# Side-chain edits at the interface of a minibinder and a CIA30 family protein

The target was a CIA30 family protein from Pseudomonadota. Its binding site comprised a set of β-strands and the loops around them, which an 82-residue minibinder engaged mainly through helices 1 and 4.

Target sequence: MCTQALRYIDDRSHSSLYSSNGNSWRAVSDTVMGGVSRAELHATLVAGKPCLCLSGSVSLENNGGFIQASLDLDEHGLLDATGFSGIQIEVCGNNESYNVHLRTGDTQVVWQSYRYSFTADTNWKTLRIPFADFMPHRIQLGLNTSQLRRIGIVAIGRKMEADICFSRIAVYR

Starting binder sequence: QLSGNYTIKQLKRLYYLLQKIMIYYEEKREQGVSEFPDDDWKKALTPKEVKEVESMLGEGADMSPDSVDVLMLQIAEFLQEQ

Structure prediction before any mutation:
């Protein structure tokens, strides 16, 4: 038996917001605090590929607008990705800049995370993000890959129209 | 886990103060300002409000526009779960 090169977090086998890992994707915006950014997250097909699309307006009118799609990485706890090299994501979008945020068992204070920025090409691309390329934010501990808790795909930092689709997400060796 | 040291009330209050800072930054950007001194955010708040922010985030915390925006996102994510 060959060791698999990928371990799927979401293989898009469901045509819904549910991930194959048993958790549901959630859209996040500033509306919880009365903001006017609009976020929509829906399952669809783009160029024949099952995916989730995050869309909406990031508005600076609510003074620091943002939109995020968020998923807990393990149904009952923390995902142990020991032995893997990074996160693989199939993405396409509108040539705007987006972030991937990771949270772990070590990100105990609400504003701690590990982050990576990318541009979402208009054609489907496979993005491979080594764990070593995530930059810590307000946390001094290095990224502990045995304790992955949550992933976020984020549009933030400027007035923009978000339009990004992502399909299968996995840890890769 | 995400908010271990802070109540929901404290996080909502901080968010409100962060919004005032972002309003200030947006007004300055509309005037053509593109760079902000490290302490410039304090002009958006009363001295009491500055002390509230510093008591939660620490003196000398990065309060640049990008950092404040990310703080607001992370607080909003947590509050949406409550």
């Amino acid at each position: 038996m060959c060791t698999q090169a990928l371990r799927y977090i979401d293989d898009r086998s469901h045509s819904s917001l549910y991930s194959s890992n048993g958790n549901s994707w959630r859209a996040v915006s500033d509306t919880v605090m009365g903001g006017v950014s609009r976020a929509e997250l829906h399952a669809t097909l783009v160029a024949g590929k099952p995916c989730l699309c995050l869309s909406g307006s990031v508005s600076l009118e609510n003074n620091g607008g943002f939109i995020q799609a968020s998923l807990d990485l393990d149904e009952h706890g923390l995902l142990d990705a020991t032995g893997f090299s990074g996160i693989q994501i199939e993405v396409c979008g509108n040539n705007e800049s987006y972030n991937v945020h990771l949270r772990t068992g070590d990100t105990q204070v609400v504003w701690q995370s590990y982050r990576y920025s990318f541009t979402a090409d208009t054609n489907w691309k496979t993005l491979r993000i080594p764990f070593a390329d995530f930059m810590p934010h307000r946390i001094q501990l290095g990224l502990n890959t045995s304790q992955l808790r949550r992933i976020g795909i984020v549009a933030i930092g400027r007035k923009m129209e978000a339009d990004i689709c992502f399909s299968r997400i996995a840890v890769y060796r | 886990q995400l908010s271990g040291n802070y109540t929901i009330k404290q996080l909502k209050r901080l968010y409100y103060l962060l919004q005032k800072i972002m309003i200030y930054y947006e007004e300055k950007r509309e005037q053509g300002v593109s760079e902000f001194p490290d302490d410039d955010w304090k002009k958006a708040l009363t001295p009491k409000e500055v002390k509230e922010v510093e008591s939660m985030l620490g003196e000398g915390a990065d309060m640049s526009p990008d950092s404040v925006d990310v703080l607001m996102l992370q607080i909003a994510e947590f509050l949406q779960e409550q």

The target's strands presented a hydrophobic patch of F66, V154 and I156, along with R26, R115, H137 and R150. Its loops contributed M33, N63, V110, W111 and R138. All structures and changes in binding were predicted computationally, and none was measured in the laboratory. Each candidate was built from and compared with the parent sequence, the best design up to that point.

## Helices 1 and 4 and the N-terminal loop

The first candidate combined I23K and V70Q. Binder I23 had rested against target N63, and V70 against target H101, R115 and I156. With both edits made, predicted binding went up, and the pair was carried forward. K23 still touched target N63, while Q70 stayed against target R115 and I156 and formed a hydrogen bond to R115. An amide may suit that arginine better than valine does, but neither edit was tested alone.

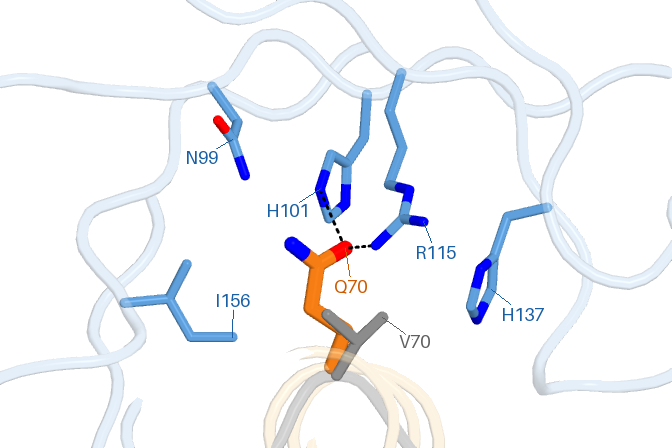
V70Q near target H101, R115 and I156, with the old side chain in gray, the new one in orange and target residues in blue. Only one of the repeated predictions is pictured each time, with dashes for its possible hydrogen bonds; the text goes by what most predictions agree on, which may be fewer bonds.

Q74V replaced a helix 4 glutamine that lay against target W111 and hydrogen-bonded to the target backbone at V110 and Q112. The predicted verdict for binding was impairment, and the edit was dropped. V74 contacted target V110 and W111 without those hydrogen bonds, and binder L11 lost touch with V110. A side chain branched so near the backbone may have fitted awkwardly against this loop.

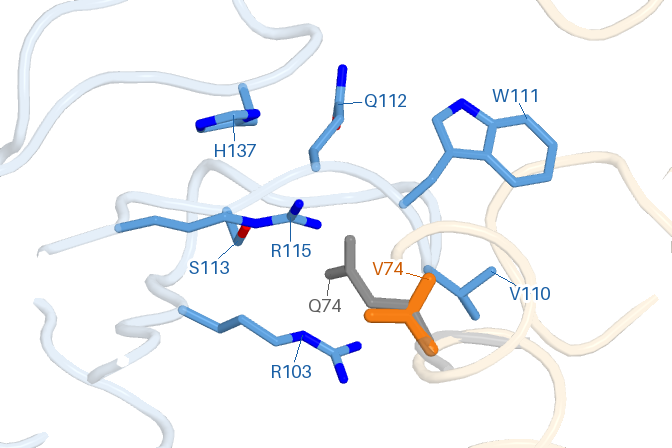
Q74V beside target V110, W111 and Q112.

The next candidate paired G4L with L79F. Binder G4, in the N-terminal loop, had only grazed target V109, while L79 in helix 4 lay against target M33. Together the edits were predicted to be strongly detrimental to binding, and neither was kept. The binder could not be placed reliably on the target, leaving no contacts to interpret. Lost loop flexibility or crowding near M33 could have been responsible.

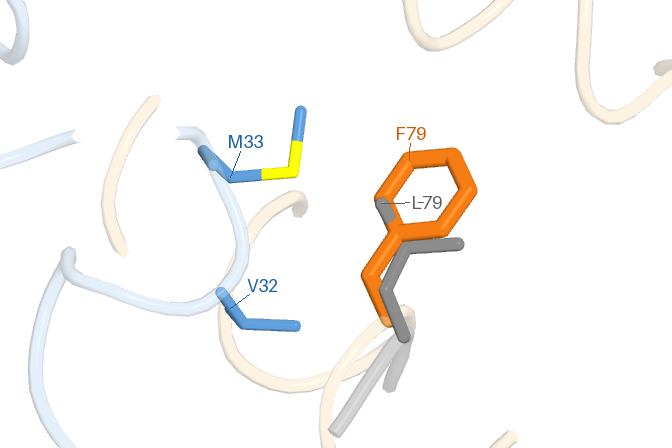
L79F beside target V32 and M33.

M72N altered a helix 4 methionine that contacted target F66. When this edit was made, modelled binding fell sharply, and the parent sequence was retained. No dependable bound arrangement emerged. A short, polar asparagine was probably a poor substitute for methionine against an aromatic ring.

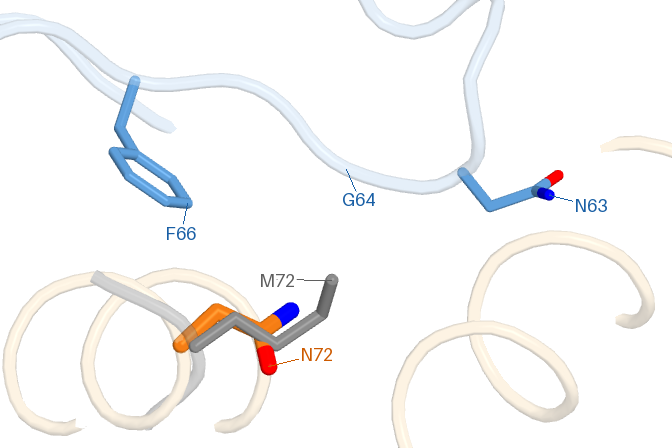
M72N, overlaid on the pose of the parent sequence, with target N63, G64 and F66.

## Helix 4 against the target's W111 loop and basic residues

Q74G removed the glutamine side chain that touched target W111 and bonded to the backbone of V110 and Q112. The computed verdict was improvement, and G74 entered the parent sequence. Glycine itself hardly reached the target, but binder S3 and G4 gained hydrogen bonds to the target backbone at V110 and Q108, respectively, while a few packing contacts were lost elsewhere. The edit may have let the N-terminal loop settle against the target. The G4 bond had also appeared with Q74V, so it could not explain the gain alone.

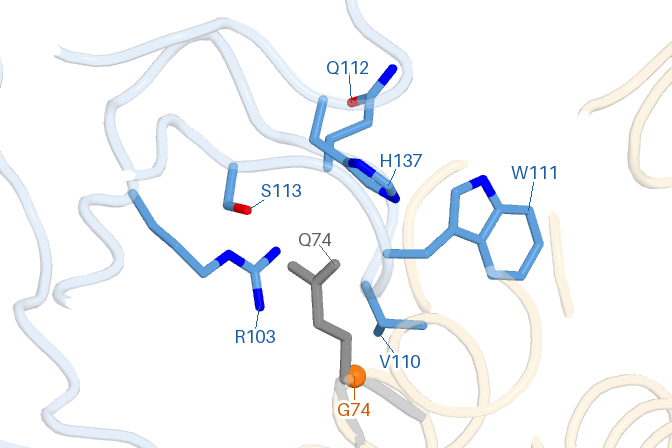
Q74G beside target V110, W111 and Q112.

F78M exchanged a phenylalanine that sat against target V110. This edit was predicted to be highly detrimental to binding and was discarded. M78 still touched V110, but binder I75 parted from target W111, and binder Q19 from target N63. The rigid ring may have supported the surrounding packing in a way that flexible methionine could not.

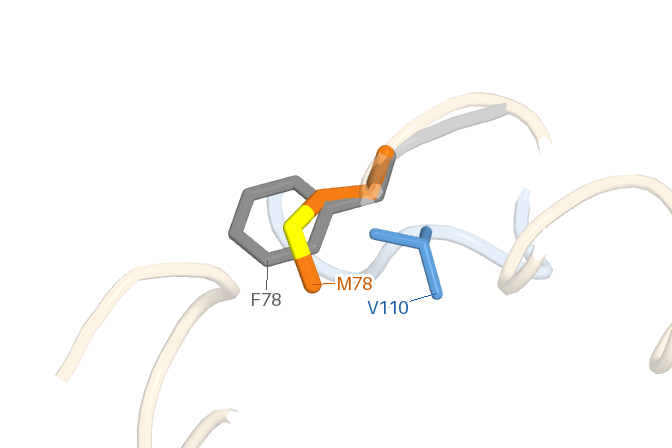
F78M beside target V110.

L71D placed a carboxylate where leucine had contacted target W111 and R138. With this edit, predicted binding rose greatly, and the candidate became the parent sequence. D71 kept the W111 contact and added a hydrogen bond to target H137 and a salt bridge with target R138. The likely reason was that aspartate complemented polar and charged groups that leucine could only lie against.

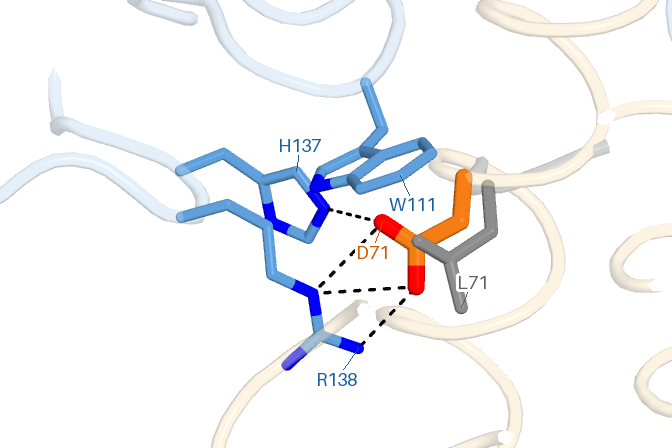
L71D among target W111, H137 and R138.

G74R put a long, basic side chain in place of the glycine that grazed target V110. The predicted verdict was no appreciable change, so G74 stayed. R74 hydrogen-bonded to target Q68 and contacted V110 and W111, but it also came close to target R103. Repulsion between the two arginines may have offset the added contacts.

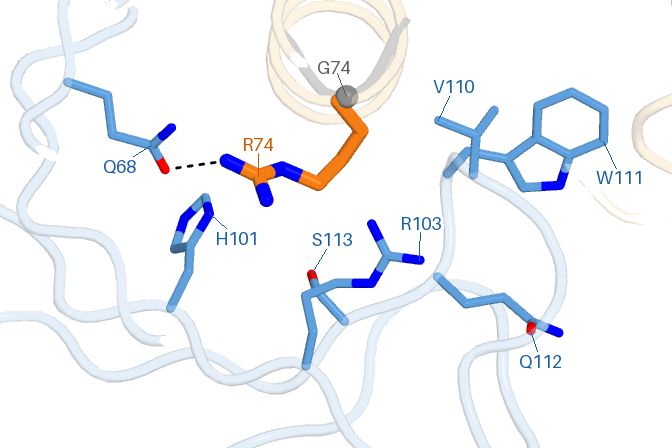
G74R among target Q68, R103, V110 and W111.

Q70E added a negative charge where glutamine had hydrogen-bonded to target R115 and touched H137. The edit was predicted to be neutral for binding and was not adopted. E70 formed a salt bridge with target R115 and a hydrogen bond to target N99. The cost of stripping water from a carboxylate may have cancelled its advantage over an amide that already had a partner.

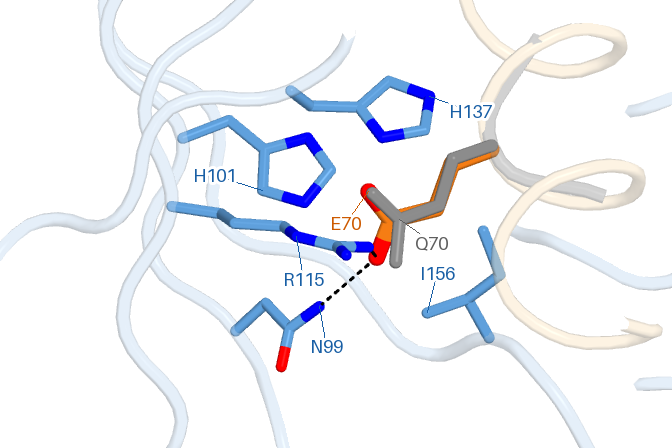
Q70E among target N99, R115, H137 and I156.

I75W enlarged a residue that lay against target V110 and W111. When tryptophan was introduced, computed binding went down, and I75 was retained. W75 touched V110 but not W111. Although some contacts formed elsewhere, binder K12, K23 and M56 lost theirs with target M33, N63 and W111, respectively, suggesting that the bulky ring had shifted the binder.

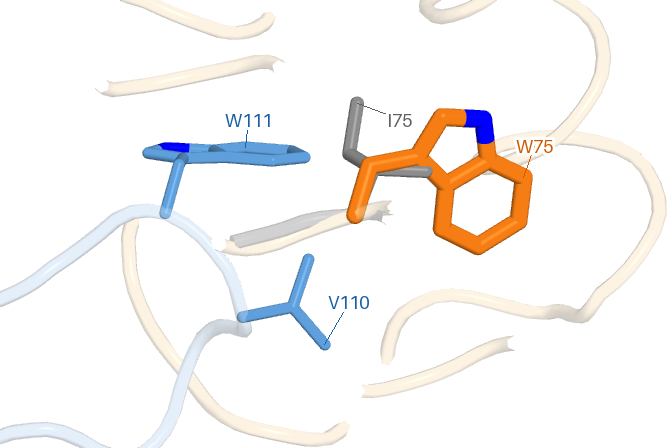
I75W beside target V110 and W111.

G74L substituted a hydrophobic side chain for the glycine that scarcely met target V110. The verdict for modelled binding was essentially no change, and the parent sequence stood. L74 contacted target R103, W111 and S113. The position thus appeared to have room for leucine or arginine but to gain nothing from being filled, so size alone did not explain the poorer results with glutamine and valine.

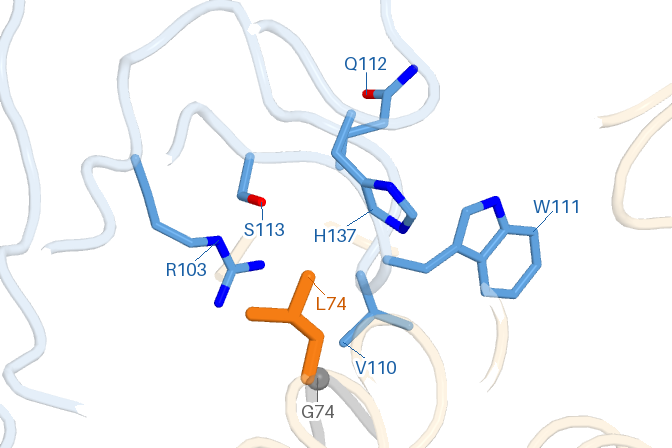
G74L among target R103, W111 and S113.

I75V trimmed one carbon from the isoleucine touching target V110 and W111. Applied to the parent sequence, it was predicted to be neutral for binding and was not kept. V75 only brushed those two residues, while binder D69 gained hydrogen bonds to the target backbone at G65 and G157. These may have compensated for the lighter packing.

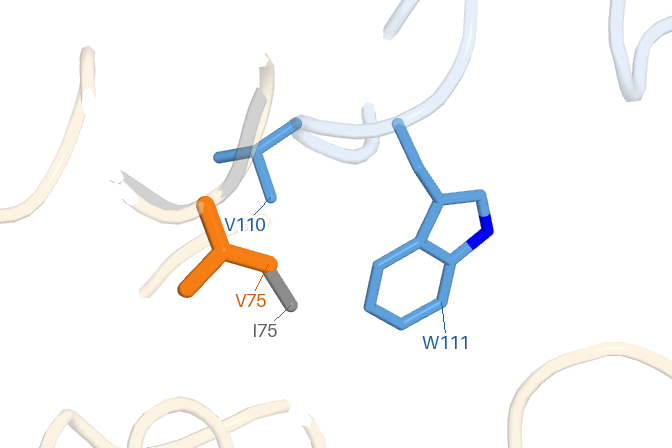
I75V beside target V110 and W111.

## Around the target's N63, R115 and M33

E26N shortened and neutralized a helix 1 glutamate that made only marginal contact with target N63. With this edit, predicted binding went up, and N26 was carried forward. N26 itself merely skimmed target L60 and N63, but binder Q19 gained a hydrogen bond to the backbone of target M33. The benefit may have been indirect, as the contacts at position 26 did not explain it.

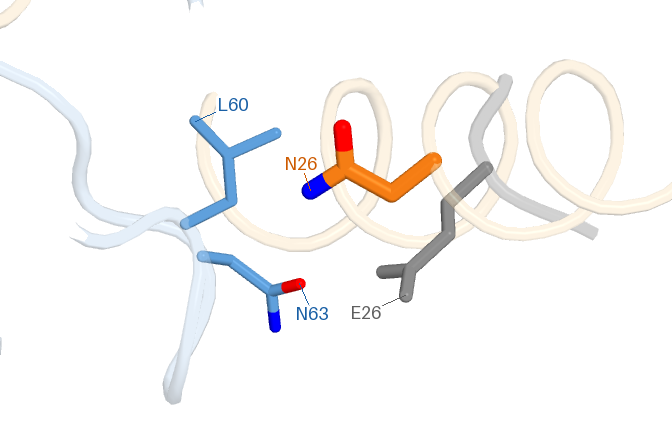
E26N near target L60 and N63.

Q70D replaced a glutamine that, in this parent sequence, hydrogen-bonded to target H101 and lay against R115 and H137. The computed verdict was little or no change, and Q70 remained. D70 formed a salt bridge with target R115, but the H101 bond disappeared and binder D66 lost its own salt bridge with R115. One ion pair seemed to have been traded for another.

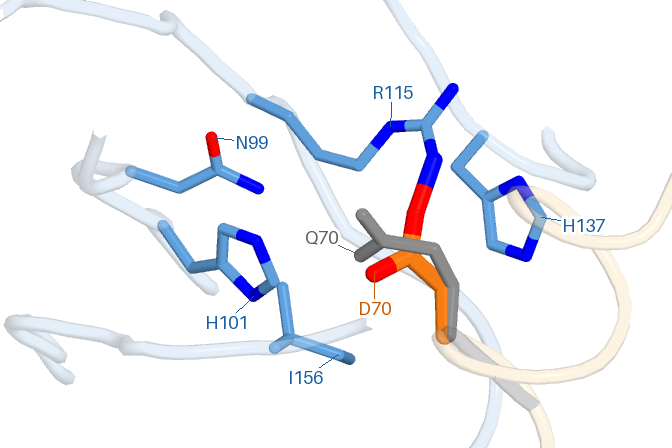
Q70D among target H101, R115 and H137.

Y15W and K23V were introduced together in helix 1, where Y15 had contacted target M33 and F66, and K23 target N63. The pair was predicted to be detrimental to binding and was set aside. W15 kept both of tyrosine's partners, whereas V23 made no consistent contact with the target. The hydrogen bond from binder Q19 to target M33 was lost, as was the salt bridge from binder D66 to target R115. The larger ring, the shorter residue at 23 or both may have unsettled the fit.

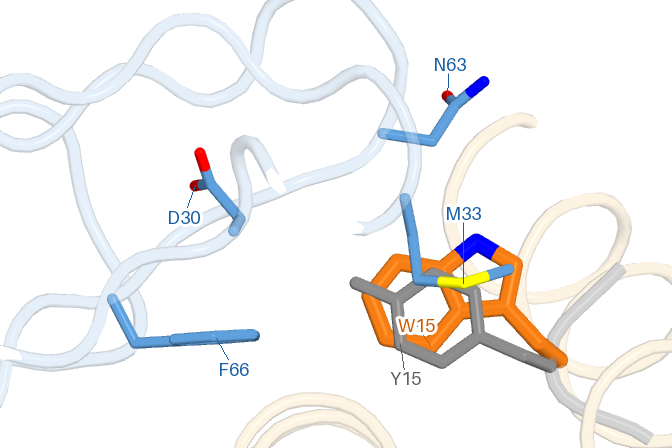
Y15W near target M33, N63 and F66.

## The interface as a whole

The best design carried I23K, E26N, V70Q, L71D and Q74G. It was predicted to bind far better than the starting design, and its interface was modelled with confidence.

Final binder sequence: QLSGNYTIKQLKRLYYLLQKIMKYYNEKREQGVSEFPDDDWKKALTPKEVKEVESMLGEGADMSPDSVDQDMLGIAEFLQEQ

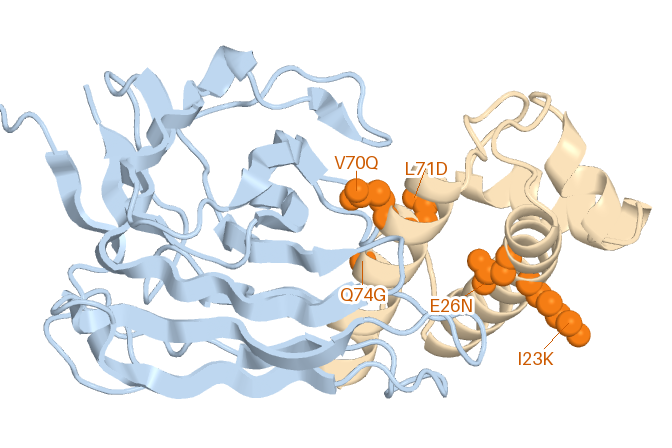
The final complex, with the target in pale blue, the binder in pale orange and the side chains that differ from the start as orange spheres.

The predictions favored a helix 4 that matched both the hydrophobic and the basic parts of the site. Binder L73 and A76 covered the patch around target F66, while binder E77 and E81 formed salt bridges among target R26, R103 and R150. Binder Y6, L11, L14, M56 and L57 gathered around target W111. These positions were not edited, so their importance was inferred from contacts alone.

Among the edited positions, the strongest predicted preferences were for aspartate at 71 facing target H137 and R138, methionine at 72 near target F66, and phenylalanine at 78 against target V110. Position 75 suited a modest aliphatic residue, position 70 accepted glutamine or either acid, and position 26 did better with asparagine than glutamate. Glycine sufficed at 74, where leucine and arginine were tolerated.

The predictions disfavored valine or glutamine at 74, tryptophan at 75, a short polar residue at 72 and loss of the ring at 78. G4L with L79F, and Y15W with K23V, were disfavored as pairs. An added negative charge helped predicted binding where it replaced a hydrophobic residue beside a target arginine, but not where a polar contact was already in place.